The target is the RNA polymerase alpha subunit C-terminal domain-containing protein from Pectobacteriaceae.

Target sequence: MLINYTFNEETATELAGTEFEGPFDCVTVRLYKCFEISDEENYGETKKVCRTVAFVVTEDYVDHIEMRSAFSSYIEAREYFEFIRKKLFGSAPIIYLESIPYKTSSQLFYAGLKTLADINSATDARLLAIKGIGPASLKKLRNSISDLQTKLLYSDE

Starting nanobody sequence: DVQLVESGGGVVQPGGSLRLSCVASGYTFSRISFGWYRQAPGKEREKVAHIYPFGITYYADSAKGRFTISRDESKNTVYLQMNSLRPEDTAAYYCRAYVASLFRSYWGQGTLVTVSS

Predicted complex (target, then binder):
């Protein structure tokens, strides 16, 4: 199911993509359907034939593209694409949570909780121990991450 | 869609200063992260500076101490103040917007900066 393949953007069609922004890295995770064009001769005429040969997940940086993995199966490639998106989502800064006041984000930041993954892995007890974080603020924080994660599901189009 | 219009590029002598502007429209300005990138002829595009919502900033090593990124909410504009310019700062400068809730970025068309004697 994993295959050895050399990615060629010229013979690929983007099926999905999601952009992530970090302090120094901007990366787009993309899912491609990759094809091969060949000539087929019928009745003295040459026709071009397009054949799917791979499904590829890439990380596209501003200045280059890195192939992460290639698959013979769309389903496996899609699952890997979703896995990478989930990992990168967890690395997003908490300041991307639009419904959370700056003061709350600042308190979390100084407590060492800088990313969405930091919040998700922290217990409710840990978060409630931070000055200025009460049950209502905690609920809003958890809901804000959940809402953003839902938007991730629809962002690949 | 977010639309970005850069301006402020030009020709300047070494040691001079320029201020680039990037006017953004099509999304709530306060929720957009912005970056300035540059690409010199024959080189790859590189990030110069970044500004998050709430005004948190980052700079590439080549820009620290000379360049300042800022945002003006009232004018929907992001600036790059470039001081102590050197010939190696010659490049096309691009504004990039990132909208986290859409997981998508947008680019301006660029503005040219030339630093020469």
């Amino acid at each position: 199911m994993l295959i050895n393949y050399t990615f060629n953007e010229e013979t690929a069609t983007e099926l999905a993509g999601t952009e992530f922004e970090g302090p120094f890295d901007c990366v787009t995770v993309r899912l491609y359907k990759c094809f091969e064009i060949s000539d087929e001769e019928n009745y003295g005429e040459t026709k071009k034939v397009c054949r799917t040969v791979a499904f590829v997940v890439t990380e596209d940086y501003v200045d280059h593209i890195e192939m992460r993995s290639a698959f013979s199966s769309y389903i496996e490639a899609r699952e890997y694409f979703e896995f990478i998106r989930k990992k990168l989502f967890g690395s997003a800064p908490i300041i991307y949570l639009e419904s959370i006041p700056y003061k709350t984000s600042s308190q979390l930041f100084y407590a060492g909780l800088k990313t969405l993954a930091d919040i998700n892995s922290a217990t409710d007890a840990r978060l409630l121990a931070i000055k200025g974080i009460g049950p209502a603020s905690l609920k809003k924080l958890r809901n804000s991450i959940s809402d953003l994660q839902t938007k991730l599901l629809y962002s690949d189009e | 869609d977010v639309q970005l219009v850069e301006s402020g590029g030009g020709v300047v002598q070494p040691g001079g200063s320029l201020r680039l502007s990037c006017v953004a429209s099509g999304y709530t300005f306060s929720r957009i992260s912005f970056g300035w990138y540059r690409q010199a002829p024959g080189k790859e595009r590189e990030k110069v500076a970044h500004i998050y919502p709430f005004g948190i900033t980052y700079y590439a090593d080549s820009a620290k101490g000379r360049f300042t990124i800022s945002r003006d909410e009232s004018k929907n504009t992001v600036y790059l103040q470039m001081n102590s310019l050197r010939p190696e700062d010659t490049a096309a400068y691009y504004c990039r917007a990132y909208v986290a809730s859409l997981f998508r970025s947008y680019w301006g068309q660029g503005t040219l900066v030339t630093v020469s004697s």

All structures and binding effects described here are computed predictions, not measurements.

## Mutant 1: A100W

With A100W in CDR3, predicted affinity increases. Alanine touches only target Y96, whereas tryptophan also reaches F89 and A92. The large indole probably fills a hydrophobic patch that a methyl group leaves open, outweighing the loss of salt bridges from binder R31 and K47. This mutant becomes the current lead.

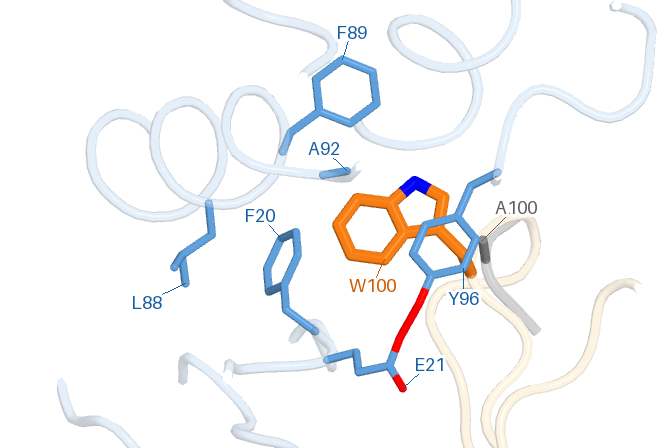
A100W beside target F89, A92 and Y96, with the old side chain gray, the new one orange and target residues blue. Here and below, any dashes link polar atoms that lie close in one sampled model; the text goes by what most predictions agree on, which may be fewer bonds.

## Mutant 2: Y27R+R31N+R96N

Y27R+R31N+R96N is a much poorer predicted binder. In the current lead, binder Y27 and R31 contact target E98, while binder R96 forms salt bridges with target E19 and D25. The mutant cannot be placed reliably on the target. Losing those bridges is a plausible cause, but the three effects are not separated.

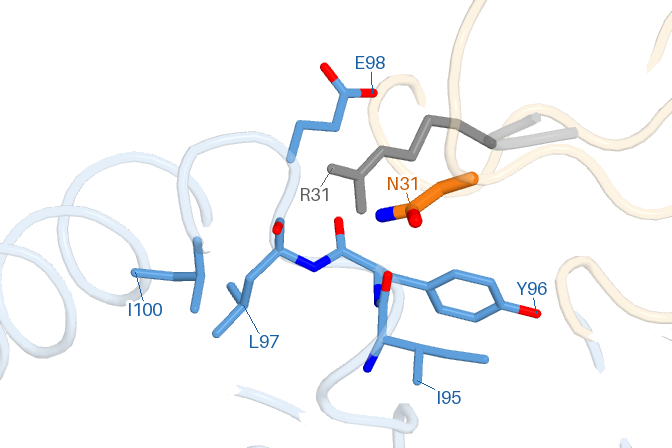
R31N near target I95 and E98, with the mutant laid onto the current lead's pose.

## Mutant 3: P53R

P53R in CDR2 gives a better predicted binder. Like proline, arginine lies against target Y96, but it also donates a hydrogen bond to that residue's backbone. Binder F54 gains contact with the same tyrosine, and binder R31 recovers its salt bridge with target E98, so the benefit may be partly indirect. R53 joins W100 in the current lead.

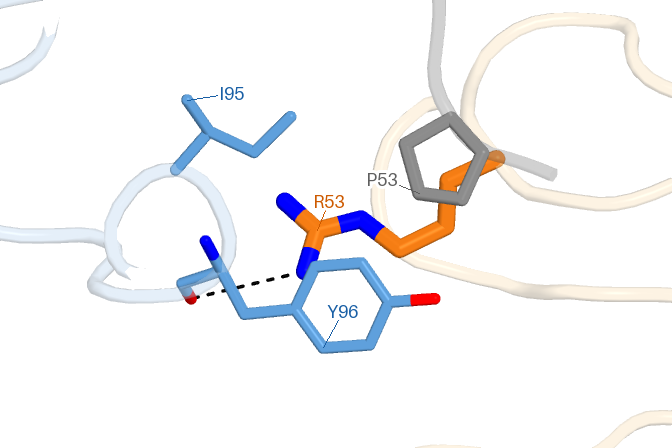
P53R next to target I95 and Y96.

## Mutant 4: F103K

Predicted affinity decreases sharply with F103K in CDR3. The phenylalanine sits among target T18, F20, F89, K151, L152 and S155, and no dependable binding mode emerges for the mutant. Lysine would bring a charge into a largely hydrophobic site, near the positive target K151, which likely explains the drop.

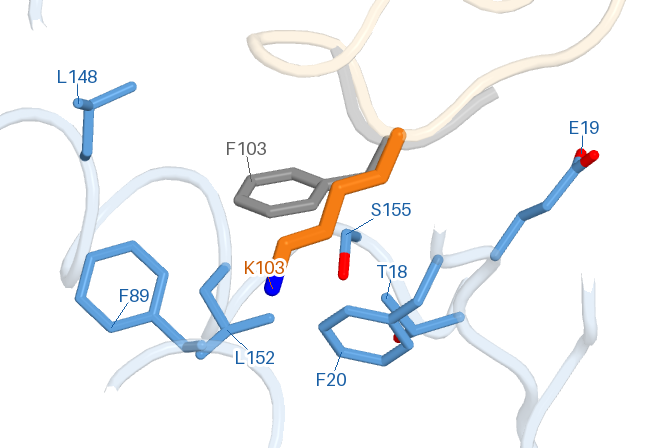
F103K among target F20, F89 and L152, with the mutant superimposed on the current lead's pose.

## Mutant 5: S33A+I56F+Y58N

S33A+I56F+Y58N makes a far poorer predicted binder. In CDR1, alanine cannot keep the serine's hydrogen bond to target E21. In CDR2, F56 reaches target I95 and Y102 where isoleucine had no lasting contact, and N58 trades contact with target F24 for a hydrogen bond to the P23 backbone. Binder Y37 and K47 also let go of target D25. New contacts evidently need not repay lost ones, though no single substitution can be blamed.

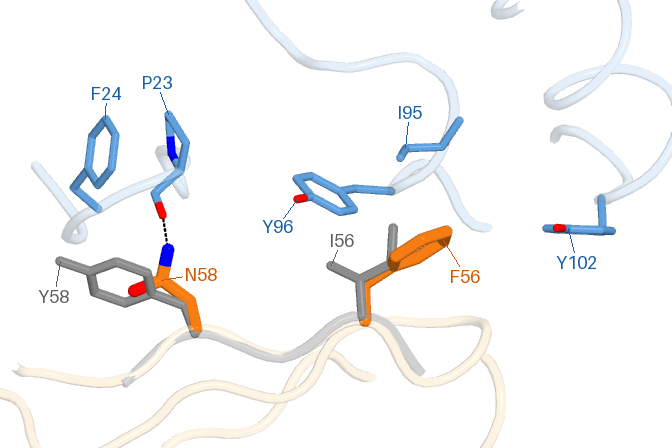
Y58N and I56F near target P23, F24, I95 and Y102, with the current lead laid onto the mutant's pose.

## Mutant 6: R31H+L102Y+F103W

Predicted affinity is essentially unchanged by R31H+L102Y+F103W. Binder H31 replaces a salt bridge to target E98 with a hydrogen bond, and position 102 only grazes target K151 with either side chain. Binder W103 keeps the phenylalanine's partners, adding target L148 and a backbone hydrogen bond with E19. This site seems to accept a larger aromatic ring, although opposing effects could be cancelling. The current lead stays.

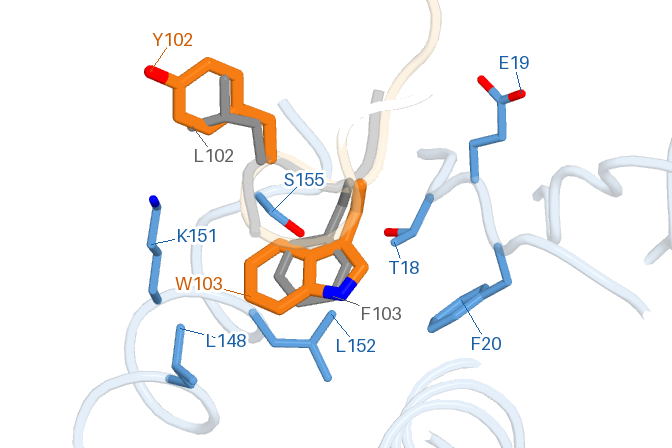
F103W and L102Y with target F20, L148, K151 and L152.

## Mutant 7: S30G

With S30G in CDR1, predicted affinity decreases. Neither residue makes a persistent target contact. Elsewhere, binder R53 gains a hydrogen bond to the target I95 backbone and binder F54 loses target Y96. These shifts do not clearly explain the result.

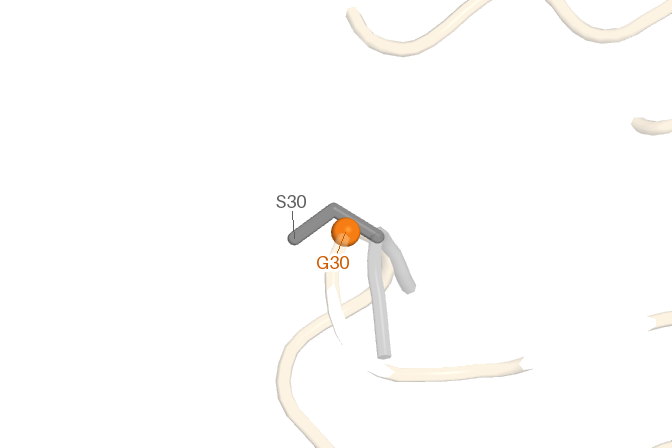
S30G, with no target residue close enough to be drawn.

## Mutant 8: Y52F+Y58K+S105Y

Y52F+Y58K+S105Y is a much poorer predicted binder. Its pose is uncertain, so only the old contacts offer clues. Binder Y52 hydrogen-bonds to the backbone of target G22 and P23, binder Y58 rests on target F24, and binder S105 hydrogen-bonds to target E19. Removing a hydroxyl, replacing a ring with a charge and crowding a small polar site could each contribute.

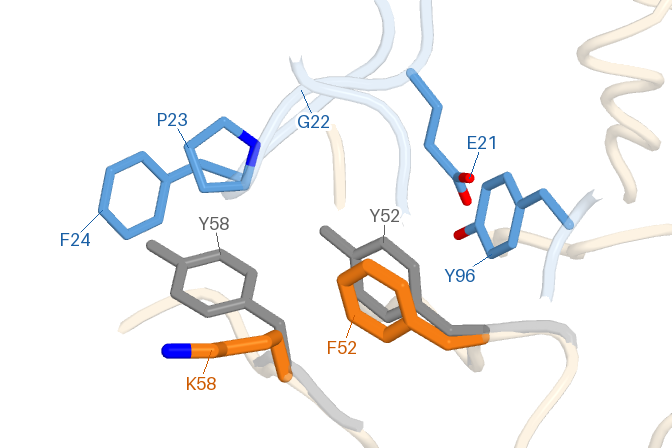
Y52F and Y58K near target G22, P23 and F24, with the mutant placed in the current lead's pose.

## Mutant 9: R96W

R96W in CDR3 causes a large decrease in predicted affinity. Tryptophan preserves the contact with target C26 but cannot form arginine's salt bridges with E19 and D25. Binder Y37 and K47 also lose packing against target D25. This single substitution suggests that the acidic patch needs a positive partner, for which bulk is no substitute.

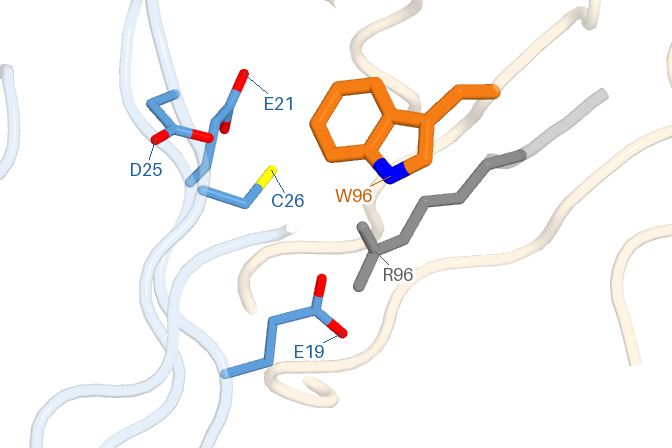
R96W beside target E19, E21, D25 and C26.

## Mutant 10: W100V

Predicted affinity decreases steeply with W100V. In the current lead, the tryptophan spans target F89, A92, Y96, L116 and L148, of which valine retains only Y96 and L148. Hydrophobicity alone appears insufficient when the side chain is too short to cover the pocket.

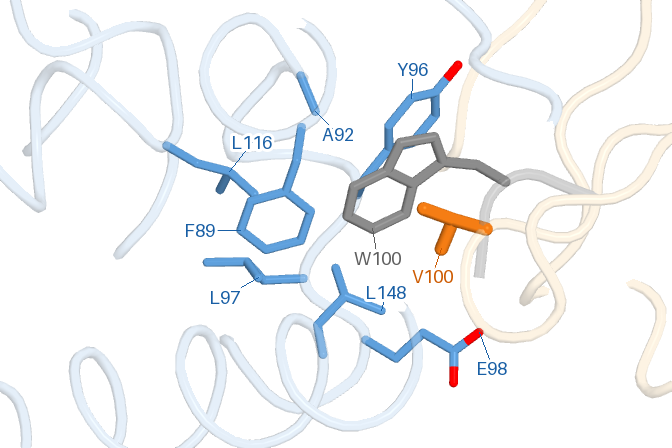
W100V among target F89, A92, Y96, L116 and L148.

## Mutant 11: R96N+W100A+S105H

R96N+W100A+S105H yields a far poorer predicted binder. It has no trustworthy pose. The substitutions remove the charge facing target E19 and D25, the indole in the hydrophobic pocket, and the serine hydroxyl beside target E19. Earlier single mutants make the first two losses likely contributors, while the effect of S105H remains unresolved.

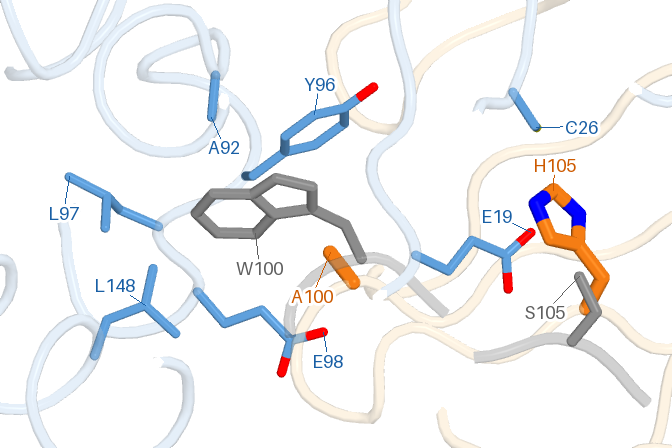
W100A and S105H with target E19, A92, Y96 and L148.

## Mutant 12: W100Y+S101L+F103L

With W100Y+S101L+F103L, all in CDR3, predicted affinity decreases greatly. Binder Y100 touches target A92, Y96 and L152 but misses F89, L116 and L148. Binder L101 gives up the serine's hydrogen bond to target E98, and binder L103 keeps only target T18 and L152. Shrinking both large side chains probably underfills the hydrophobic surface, though the lost bond may matter too.

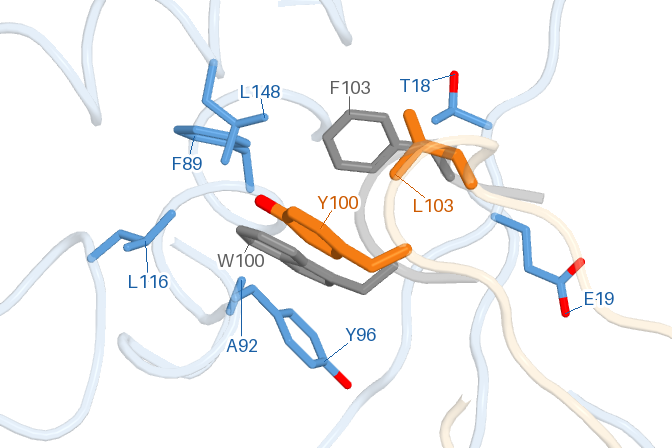
F103L and W100Y near target T18, F89, A92 and Y96.

## Mutant 13: Y27R

On its own, Y27R in CDR1 is a poorer predicted binder. Tyrosine hydrogen-bonds to target E98, whereas arginine finds no stable partner, so a complementary charge does not guarantee a salt bridge. The decrease is smaller than for mutant 2, suggesting that R31N, R96N or both add to the loss there.

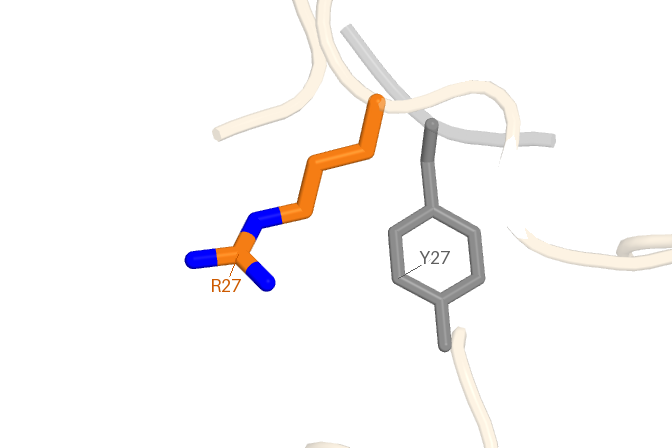
Y27R, with the current lead laid onto the mutant's pose and no target residue near enough to draw.

## Mutant 14: S101R

S101R decreases predicted affinity. The serine's hydrogen bond to target E98 disappears, and arginine instead lies against target K151. The longer side chain thus seems to exchange a favorable polar contact for repulsion between positive charges.

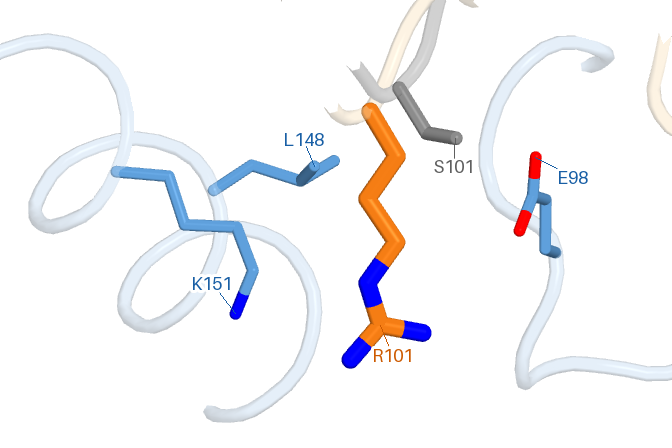
S101R with target E98, L148 and K151.

## Mutant 15: S30G+H50F+Y58N

S30G+H50F+Y58N is a better predicted binder. In CDR2, F50 swaps histidine's hydrogen bond to target E21 for nonpolar contact with C26. Binder N58 still touches target F24 and adds hydrogen bonds to the P23 and F24 backbone, while binder Y52 gains a bond to the target F24 backbone. Position 30 still has no lasting contact, and binder R45 loses target V62.

Because S30G alone is unfavorable, the gain probably comes from CDR2. However, H50F and Y58N are not tested singly, and Y58N also appears in the much poorer mutant 5, so its value may depend on its neighbors. All three substitutions enter the current lead.

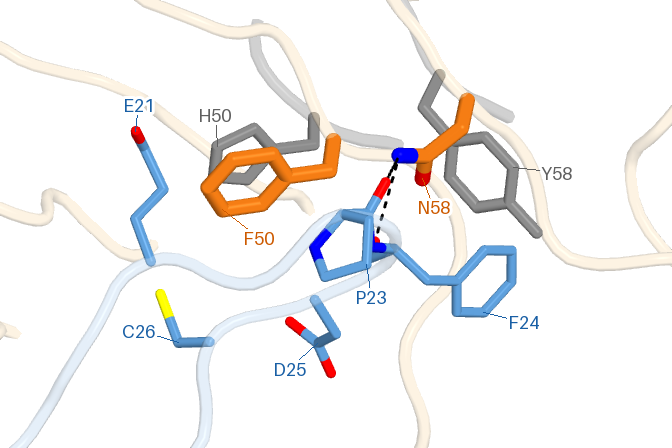
Y58N and H50F beside target E21, P23, F24 and C26.

## What the predictions favor

The best design overall carries S30G+H50F+P53R+Y58N+A100W. It is a far better predicted binder than the starting nanobody, and its interface is modelled with confidence.

Final sequence: DVQLVESGGGVVQPGGSLRLSCVASGYTFGRISFGWYRQAPGKEREKVAFIYRFGITNYADSAKGRFTISRDESKNTVYLQMNSLRPEDTAAYYCRAYVWSLFRSYWGQGTLVTVSS

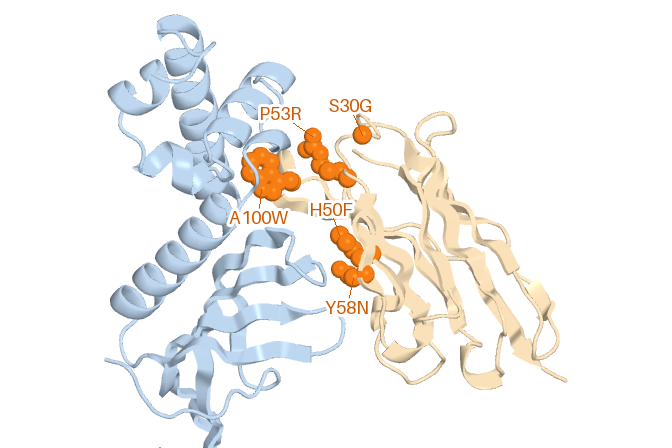
The final complex, with the target pale blue, the binder pale orange and side chains that differ from the start as orange spheres.

The predictions favor large aromatic residues at binder positions 100 and 103, covering the hydrophobic surface around target F20, F89, Y96, L148 and L152. Tryptophan is the best residue tried at 100. Phenylalanine suits 103, where tryptophan also appears tolerated. Nearby, binder position 96 favors arginine, paired with target E19 and D25.

Around these anchors, the favored design supplies hydrogen bonds. Small serines at binder positions 33, 101 and 105 meet target E21, E98 and E19 respectively, and binder Y27 also bonds to target E98. In CDR2, Y52 and N58 engage the backbone of the target's G22 to F24 loop, in combination with F50 against target C26 and R53 against target Y96.

The predictions argue against shrinking the aromatic anchors, removing the charge at binder position 96, or placing positive residues at 101 or 103, close to target K151. They also disfavor arginine at binder position 27, and glycine at 30 as a lone substitution.